Q: The target is the Integron gene cassette protein from Erythrobacter.

Target sequence: MADYLGKQLKSDEMIDLLETHALEVVYHFDHFHEGAPDEYRITDASAGFEMLLDESQKVRTVFCYVSAEGGISAIDPAIVGVPFLHSIAEVEATGRTMECEFSSKEGIEFLGRELSWAKLTFGARAWHYEFENAALRKVTLMEGWSAP

Starting binder: MTLREQIKEILKKNGAKKFRIEIDPEGSSVRVLVNFSDDPKDTTLIDSIYIEADDDGKPKVKRFSLDDDDATVKAFEQIVELLKKSPEFKPAKR

A: All structures and binding effects here are computed predictions that only experiments could confirm.

Q: The binder's loop residue Asp67 forms a salt bridge with the target's Lys119 and a hydrogen bond with His128. True or false: relative to the starting design, D67A would favor binding.

A: False; predicted binding is unaffected. Alanine only rests against His128, so the aspartate's polar bonds seem dispensable. The start remains the running best.

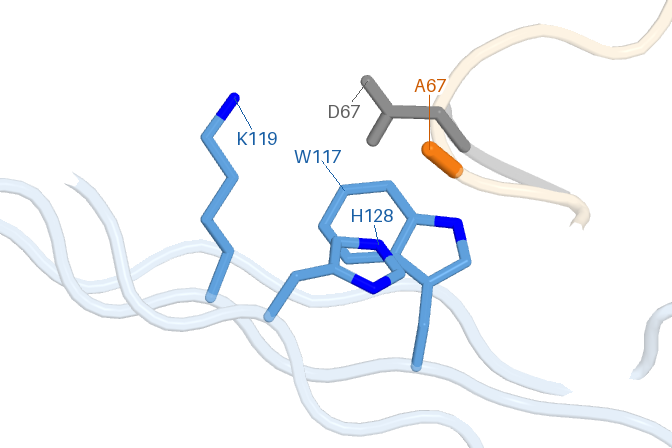
D67A beside the target's Lys119 and His128, with the old side chain gray, the new one orange and target residues blue. Throughout, dashed lines are the polar contacts of just the one model drawn; the text counts only contacts that most of the models share.

Q: Binder Lys41 grazes the target's Trp145. On the fourth strand, Phe64 lies against the target's Phe110, Arg113, Leu115 and Arg137, and Ser65 hydrogen-bonds to Lys138. Assess whether K41D+F64L+S65A damages binding.

A: It doesn't; modelled binding is stable, and the running best stays. Of those partners, Leu64's side chain keeps only Phe110, and Ala65 loses the hydrogen bond. Asp41 settles against Trp145, which may compensate.

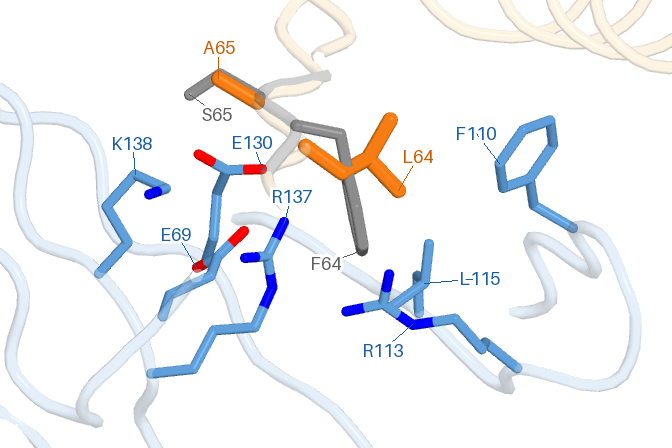
F64L and S65A near the target's Phe110, Arg113 and Lys138.

Q: Binder Phe19 and Lys62 make backbone hydrogen bonds with the target's Glu34 and Gly70, respectively, and Asp67 pairs with Lys119. Assuming F19Y+K62I+D67L were built, would it beat the running best?

A: Most likely, yes, by prediction, and it becomes the running best. Tyr19 and Ile62 touch the same partners without those bonds. Leu67 lies against the target's His128, Glu130 and Thr140, with a backbone bond to His128. Burying more nonpolar surface may help, but no mutation can be credited alone.

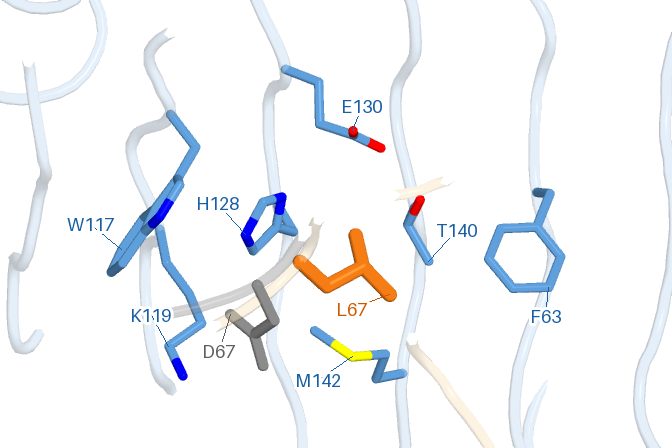
D67L among the target's His128, Glu130 and Thr140.

Q: Binder Asn35 has no lasting target contact, Arg63 spans the target's Tyr65, Glu69, Gly70 and Ile72, and Phe64 sits by Phe110 and Arg113. Does N35W+R63Y+F64H show enhanced affinity over the running best?

A: No, predicted affinity is diminished, so the mutant is dropped. Trp35 reaches the target's Ala36 and Pro37, and His64 hydrogen-bonds to Arg113, but Tyr63 keeps only Glu69. Lost coverage at 63 or added polarity at 64 could be responsible.

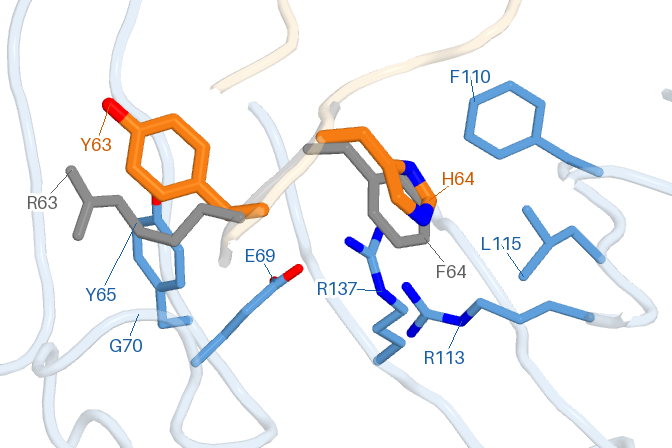
R63Y and F64H near the target's Tyr65, Glu69 and Arg113.

Q: Binder Leu33 skims the target's Arg41, Thr44 skims Arg60 and Thr61, and Leu67 contacts His128, Glu130 and Thr140. True or false: relative to the running best, L33G+T44I+L67D would favor binding.

A: False; computed binding is unaffected, and nothing is kept. Gly33 loses touch, Asp67 recovers the salt bridge to the target's Lys119, and Ile44 meets Leu52, Asp54 and Arg60. Gains at 44 might offset losses elsewhere.

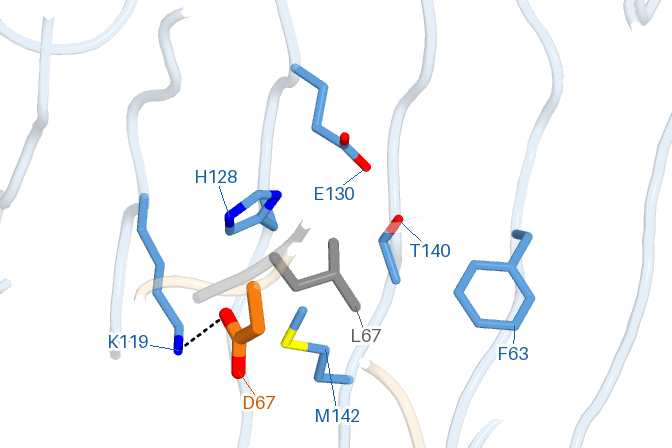
L67D near the target's Lys119 and His128.

Q: Binder Arg4, on the first helix, touches the target's Phe32 and pairs with Glu34. Ser65 bonds to Lys138, and Glu77, on the second helix, contacts Phe110 and Leu111, hydrogen-bonding to the latter's backbone. Assess whether R4G+S65M+E77V damages binding.

A: It does; predicted binding suffers, and the running best stands. Met65 lies against the target's Phe63, Tyr65 and Lys138, but none of the new side chains keeps its predecessor's polar bond. That may be the cost, and glycine can also loosen a helix.

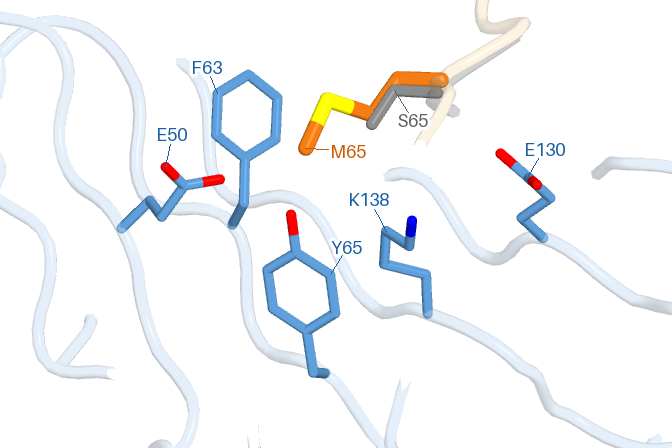
S65M beside the target's Phe63, Tyr65 and Lys138.

Q: Binder Arg20, on the first strand, pairs with the target's Glu39, bonds to Pro37's backbone and touches His28 and Ala36, close to the like-charged Arg41. Phe64 and Glu77 both contact Phe110. Assuming R20E+F64H+E77D were built, would it beat the running best?

A: Probably not; it is predicted to fall short and is discarded. Glu20 pairs with the target's Arg41 but faces the negative Glu39, trading one repulsion for another. His64 bonds to Arg113 but loses Leu115, and the shorter Asp77 misses Leu111. Any of these could contribute.

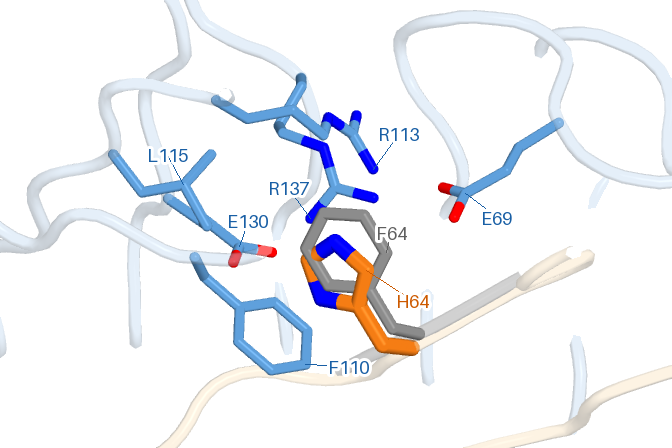
F64H near the target's Phe110, Arg113 and Leu115.

Q: Binder Thr44 is just within reach of the target's Arg60, Phe64 lies against Arg113 and Arg137, and Leu67 against His128 and Thr140. Does T44Y+F64E+L67H show enhanced affinity over the running best?

A: No, modelled affinity is diminished, and the mutant is dropped. Tyr44 hydrogen-bonds to the target's Arg60 and His67 to Thr140. Glu64 forms salt bridges with Arg113 and Arg137 but sits near Glu130. Repulsion and the cost of stripping water from polar groups may outweigh the new bonds.

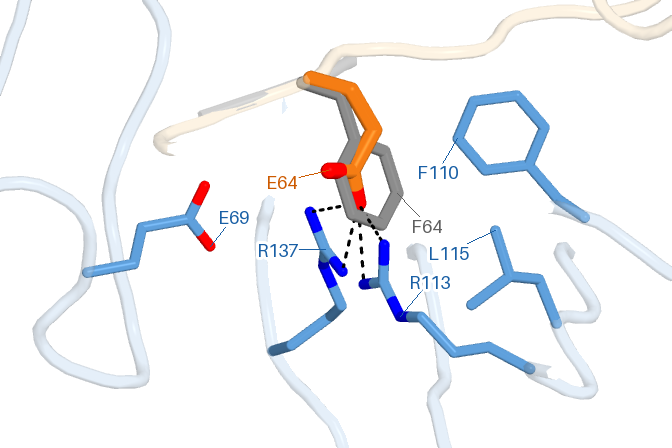
F64E among the target's Phe110, Arg113 and Arg137.

Q: Binder Arg20 pairs with the target's Glu39, Arg63 bonds to Gly70's backbone, and Phe64 touches Phe110 and Leu115. True or false: relative to the running best, R20A+R63L+F64L would favor binding.

A: False; predicted binding is unaffected, so the running best stays. Leu63 loses the bond but still covers the target's Tyr65, Glu69, Gly70 and Ile72, and Leu64 keeps Phe110. Ala20 sheds both the salt bridge and the repulsion from Arg41. Neither binder arginine appears essential.

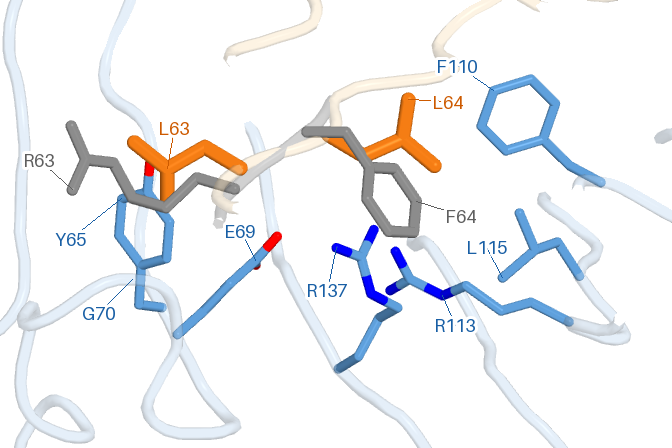
R63L and F64L near the target's Tyr65, Gly70 and Phe110.

Q: In the binder's loops, Leu45 brushes the target's Ala36, Pro37, Glu39 and Leu52, while Asp68 has no persistent partner. Glu77 contacts Phe110 and Leu111. Assess whether L45I+D68P+E77Q damages binding.

A: It does; computed binding suffers, and nothing carries forward. Ile45 rests on the target's Pro37, Pro68 grazes Lys105 and Trp117, and Gln77 leaves Leu111 to bond with Glu109's backbone. Proline may constrain the loop, though this and the earlier Glu77 replacements also share the loss of the bond to Leu111.

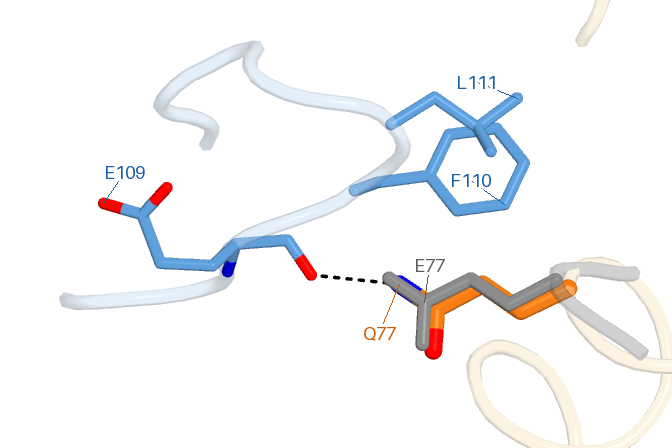
E77Q beside the target's Glu109, Phe110 and Leu111.

Q: Binder Glu22 bonds to the target's His28 and pairs with Arg41, which Leu33 skims. Phe64 lies by Phe110, Arg113 and Leu115. Assuming E22D+L33F+F64L were built, would it beat the running best?

A: Probably not; they are predicted to be even, so the running best stays. Asp22 keeps only the salt bridge, Phe33 leans on the target's Arg41, and Leu64 retains Phe110 and its backbone bonds. Position 64 seems not to need a ring.

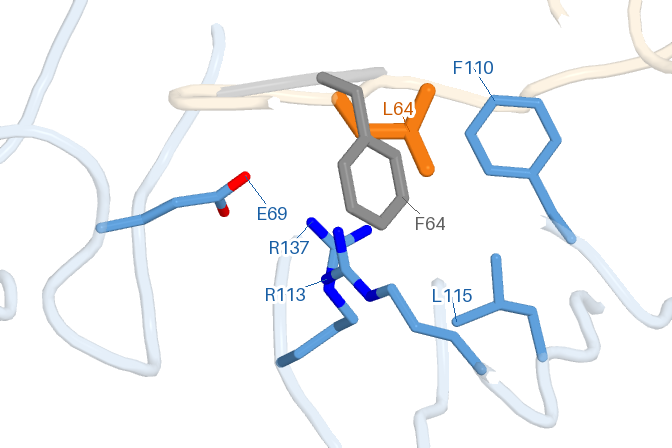
F64L near the target's Phe110, Arg113 and Leu115.

Q: The binder's loop residue Ile46 lightly touches the target's Thr61 and Phe63. Does I46T show enhanced affinity over the running best?

A: No, predicted affinity is comparable, and isoleucine stays. Thr46 rests against the target's Thr61, while binder Leu66 trades Phe110 for Phe63, His128 and Thr140. The loop appears to rearrange without net gain.

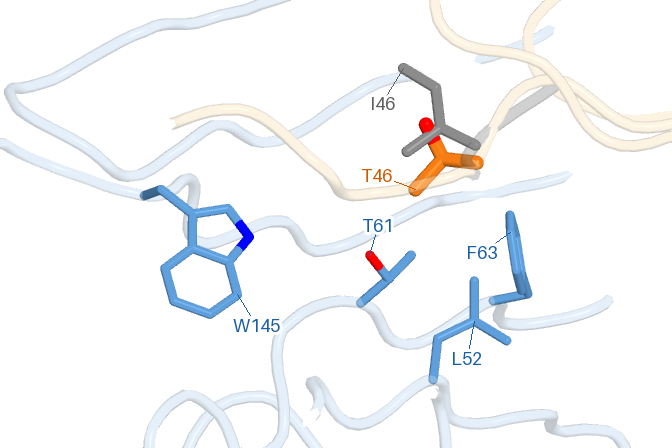
I46T near the target's Thr61 and Phe63.

Q: Binder Leu67 contacts the target's His128, Glu130 and Thr140, with a backbone bond to His128. True or false: relative to the running best, L67V would favor binding.

A: True, as modelled, and this mutant becomes the running best. Val67 contacts the target's Phe110 instead, while binder Leu66 moves from Phe110 to Phe63, which Ile46 also engages. The gain probably reflects a reseated loop, with a nonpolar side chain against an aromatic ring.

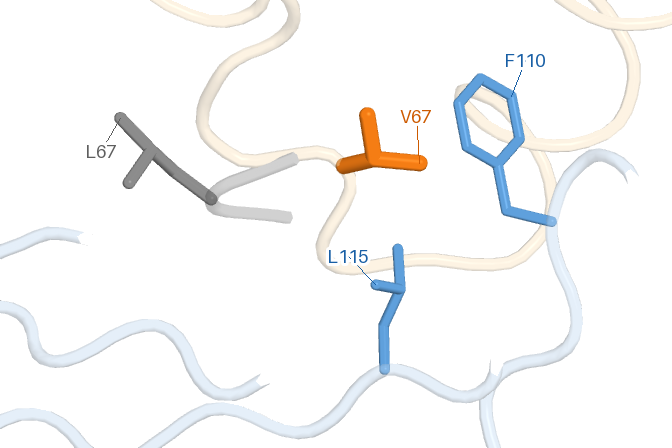
L67V by the target's Phe110 and Leu115, with the old binder laid onto the new pose.

Q: Binder Val61, on the fourth strand, only brushes the target's Leu111. Assess whether V61I damages binding.

A: It doesn't; predicted binding is stable, and valine stays. The longer isoleucine reaches Leu111 more fully, but extra contact here apparently adds little.

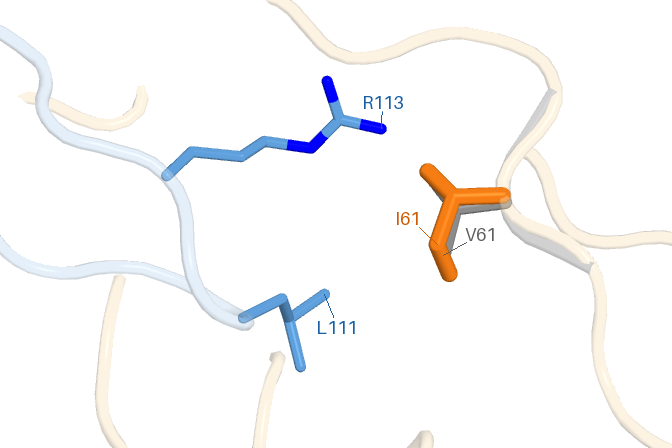
V61I near the target's Leu111 and Arg113.

Q: Binder Thr44 now touches the target's Ser146, Asp47 on the third strand has no lasting partner, and Val67 rests on Phe110. Assuming T44D+D47K+V67L were built, would it beat the running best?

A: Most likely, yes; predicted binding improves, making it the running best. Asp44 forms a salt bridge with the target's Arg60, bonds to Ser146 and touches Leu52. Leu67 now spans Phe110 and Leu115, away from its earlier site, while Lys47 remains unengaged. Charge pairing and fuller hydrophobic contact are both plausible causes, though neither is isolated.

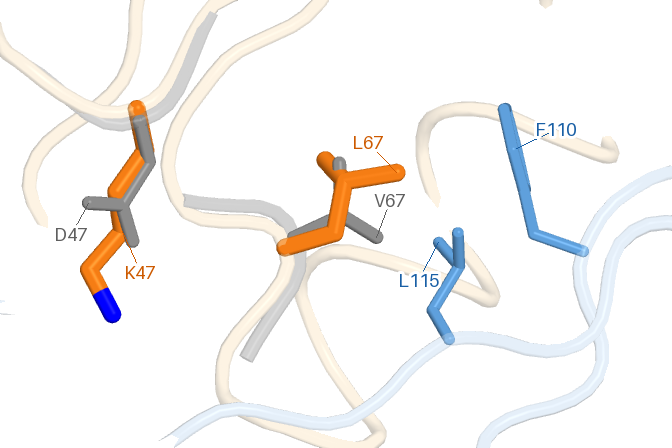
V67L and D47K, with the target's Phe110 and Leu115.

Q: Binder Phe64 now lies against the target's Arg113, Leu115 and Arg137, with backbone bonds to Glu69, Arg137 and Lys138. Does F64M show enhanced affinity over the running best?

A: No, computed affinity is comparable, and phenylalanine stays. Methionine preserves these contacts and adds the target's Phe110, suggesting that a flexible nonpolar chain fills the site equally well.

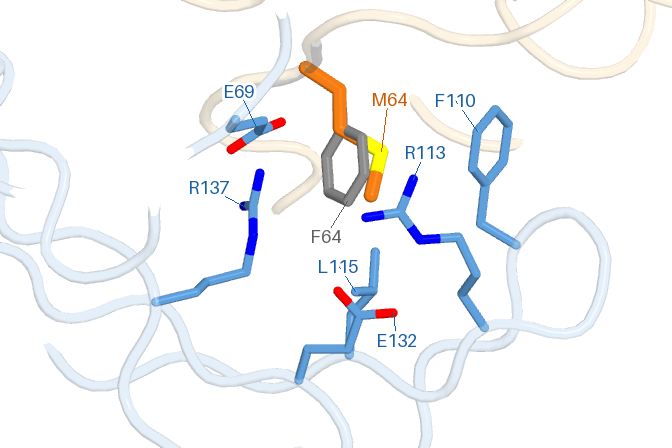
F64M among the target's Phe110, Arg113, Leu115 and Arg137.

Q: Binder Asp70, on the second helix, forms a salt bridge with the target's Lys105. True or false: relative to the running best, D70F would favor binding.

A: False; predicted binding is unaffected, and aspartate stays. The ring merely grazes Lys105, so the lost salt bridge seems to contribute little.

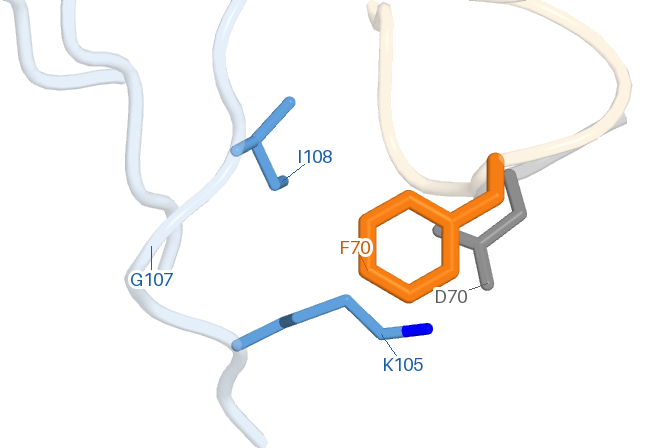
D70F beside the target's Lys105.

Q: Binder Glu22 hydrogen-bonds to the target's His28, Phe64 touches Arg113, Leu115 and Arg137, and Leu67 touches Phe110 and Leu115. Assess whether E22R+F64M+L67M damages binding.

A: It doesn't; modelled binding is stable, and the running best is retained. Arg22 still bonds to the target's His28, and both methionines keep the old contacts, which probably explains the tie.

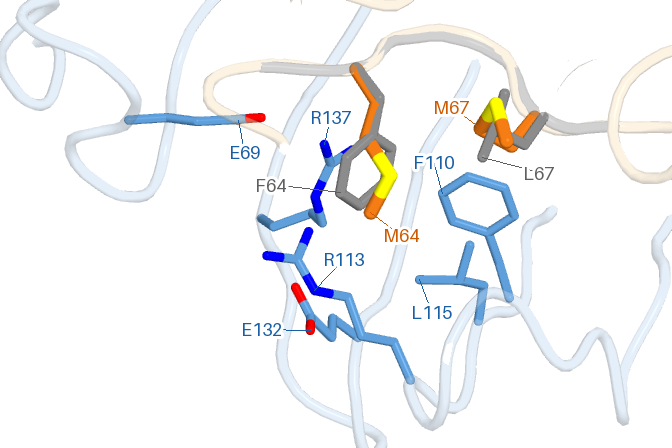
F64M and L67M near the target's Phe110, Arg113 and Leu115.

Q: Which design is best overall?

A: The one carrying F19Y+T44D+D47K+K62I+D67L. It is predicted to bind far better than the start, with a confidently modelled interface.

Final binder: MTLREQIKEILKKNGAKKYRIEIDPEGSSVRVLVNFSDDPKDTDLIKSIYIEADDDGKPKVIRFSLLDDDATVKAFEQIVELLKKSPEFKPAKR

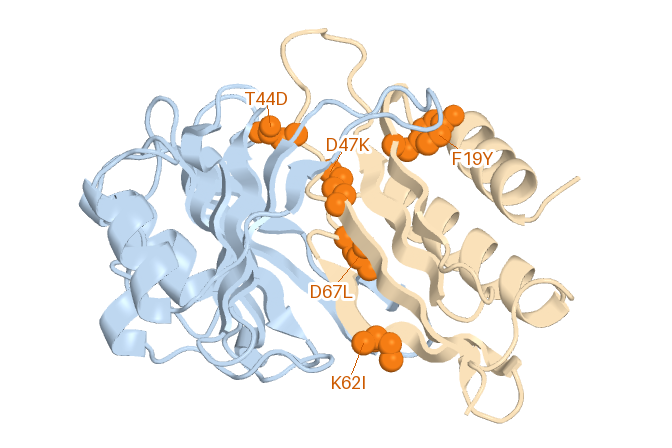
The final complex, with the target pale blue, the binder pale orange and side chains that differ from the start as orange spheres.

Q: What does this target want from a binder?

A: The predictions favor nonpolar side chains along the binder's fourth strand and following loop. Position 64 takes phenylalanine, methionine or leucine, with its backbone bonded to the target's Glu69, Arg137 and Lys138. At 67, valine, leucine or methionine suits the target's Phe110, while binder Leu66 covers Phe63, His128, Thr140 and Met142. Arginine or leucine at 63 spans the target's Tyr65 and Ile72.

Around this core, the favored design places Asp44 against the target's Arg60, Arg4 against Glu34, and Phe76, Glu77 and Val80 along Phe110 and Leu111. Salt bridges from binder positions 20, 67 and 70 appear optional.

The predictions argue against histidine or glutamate at 64 and against replacing Glu77, though these appear only in combined mutants. The same caution covers glycine at 4, tyrosine at 63 and proline at 68.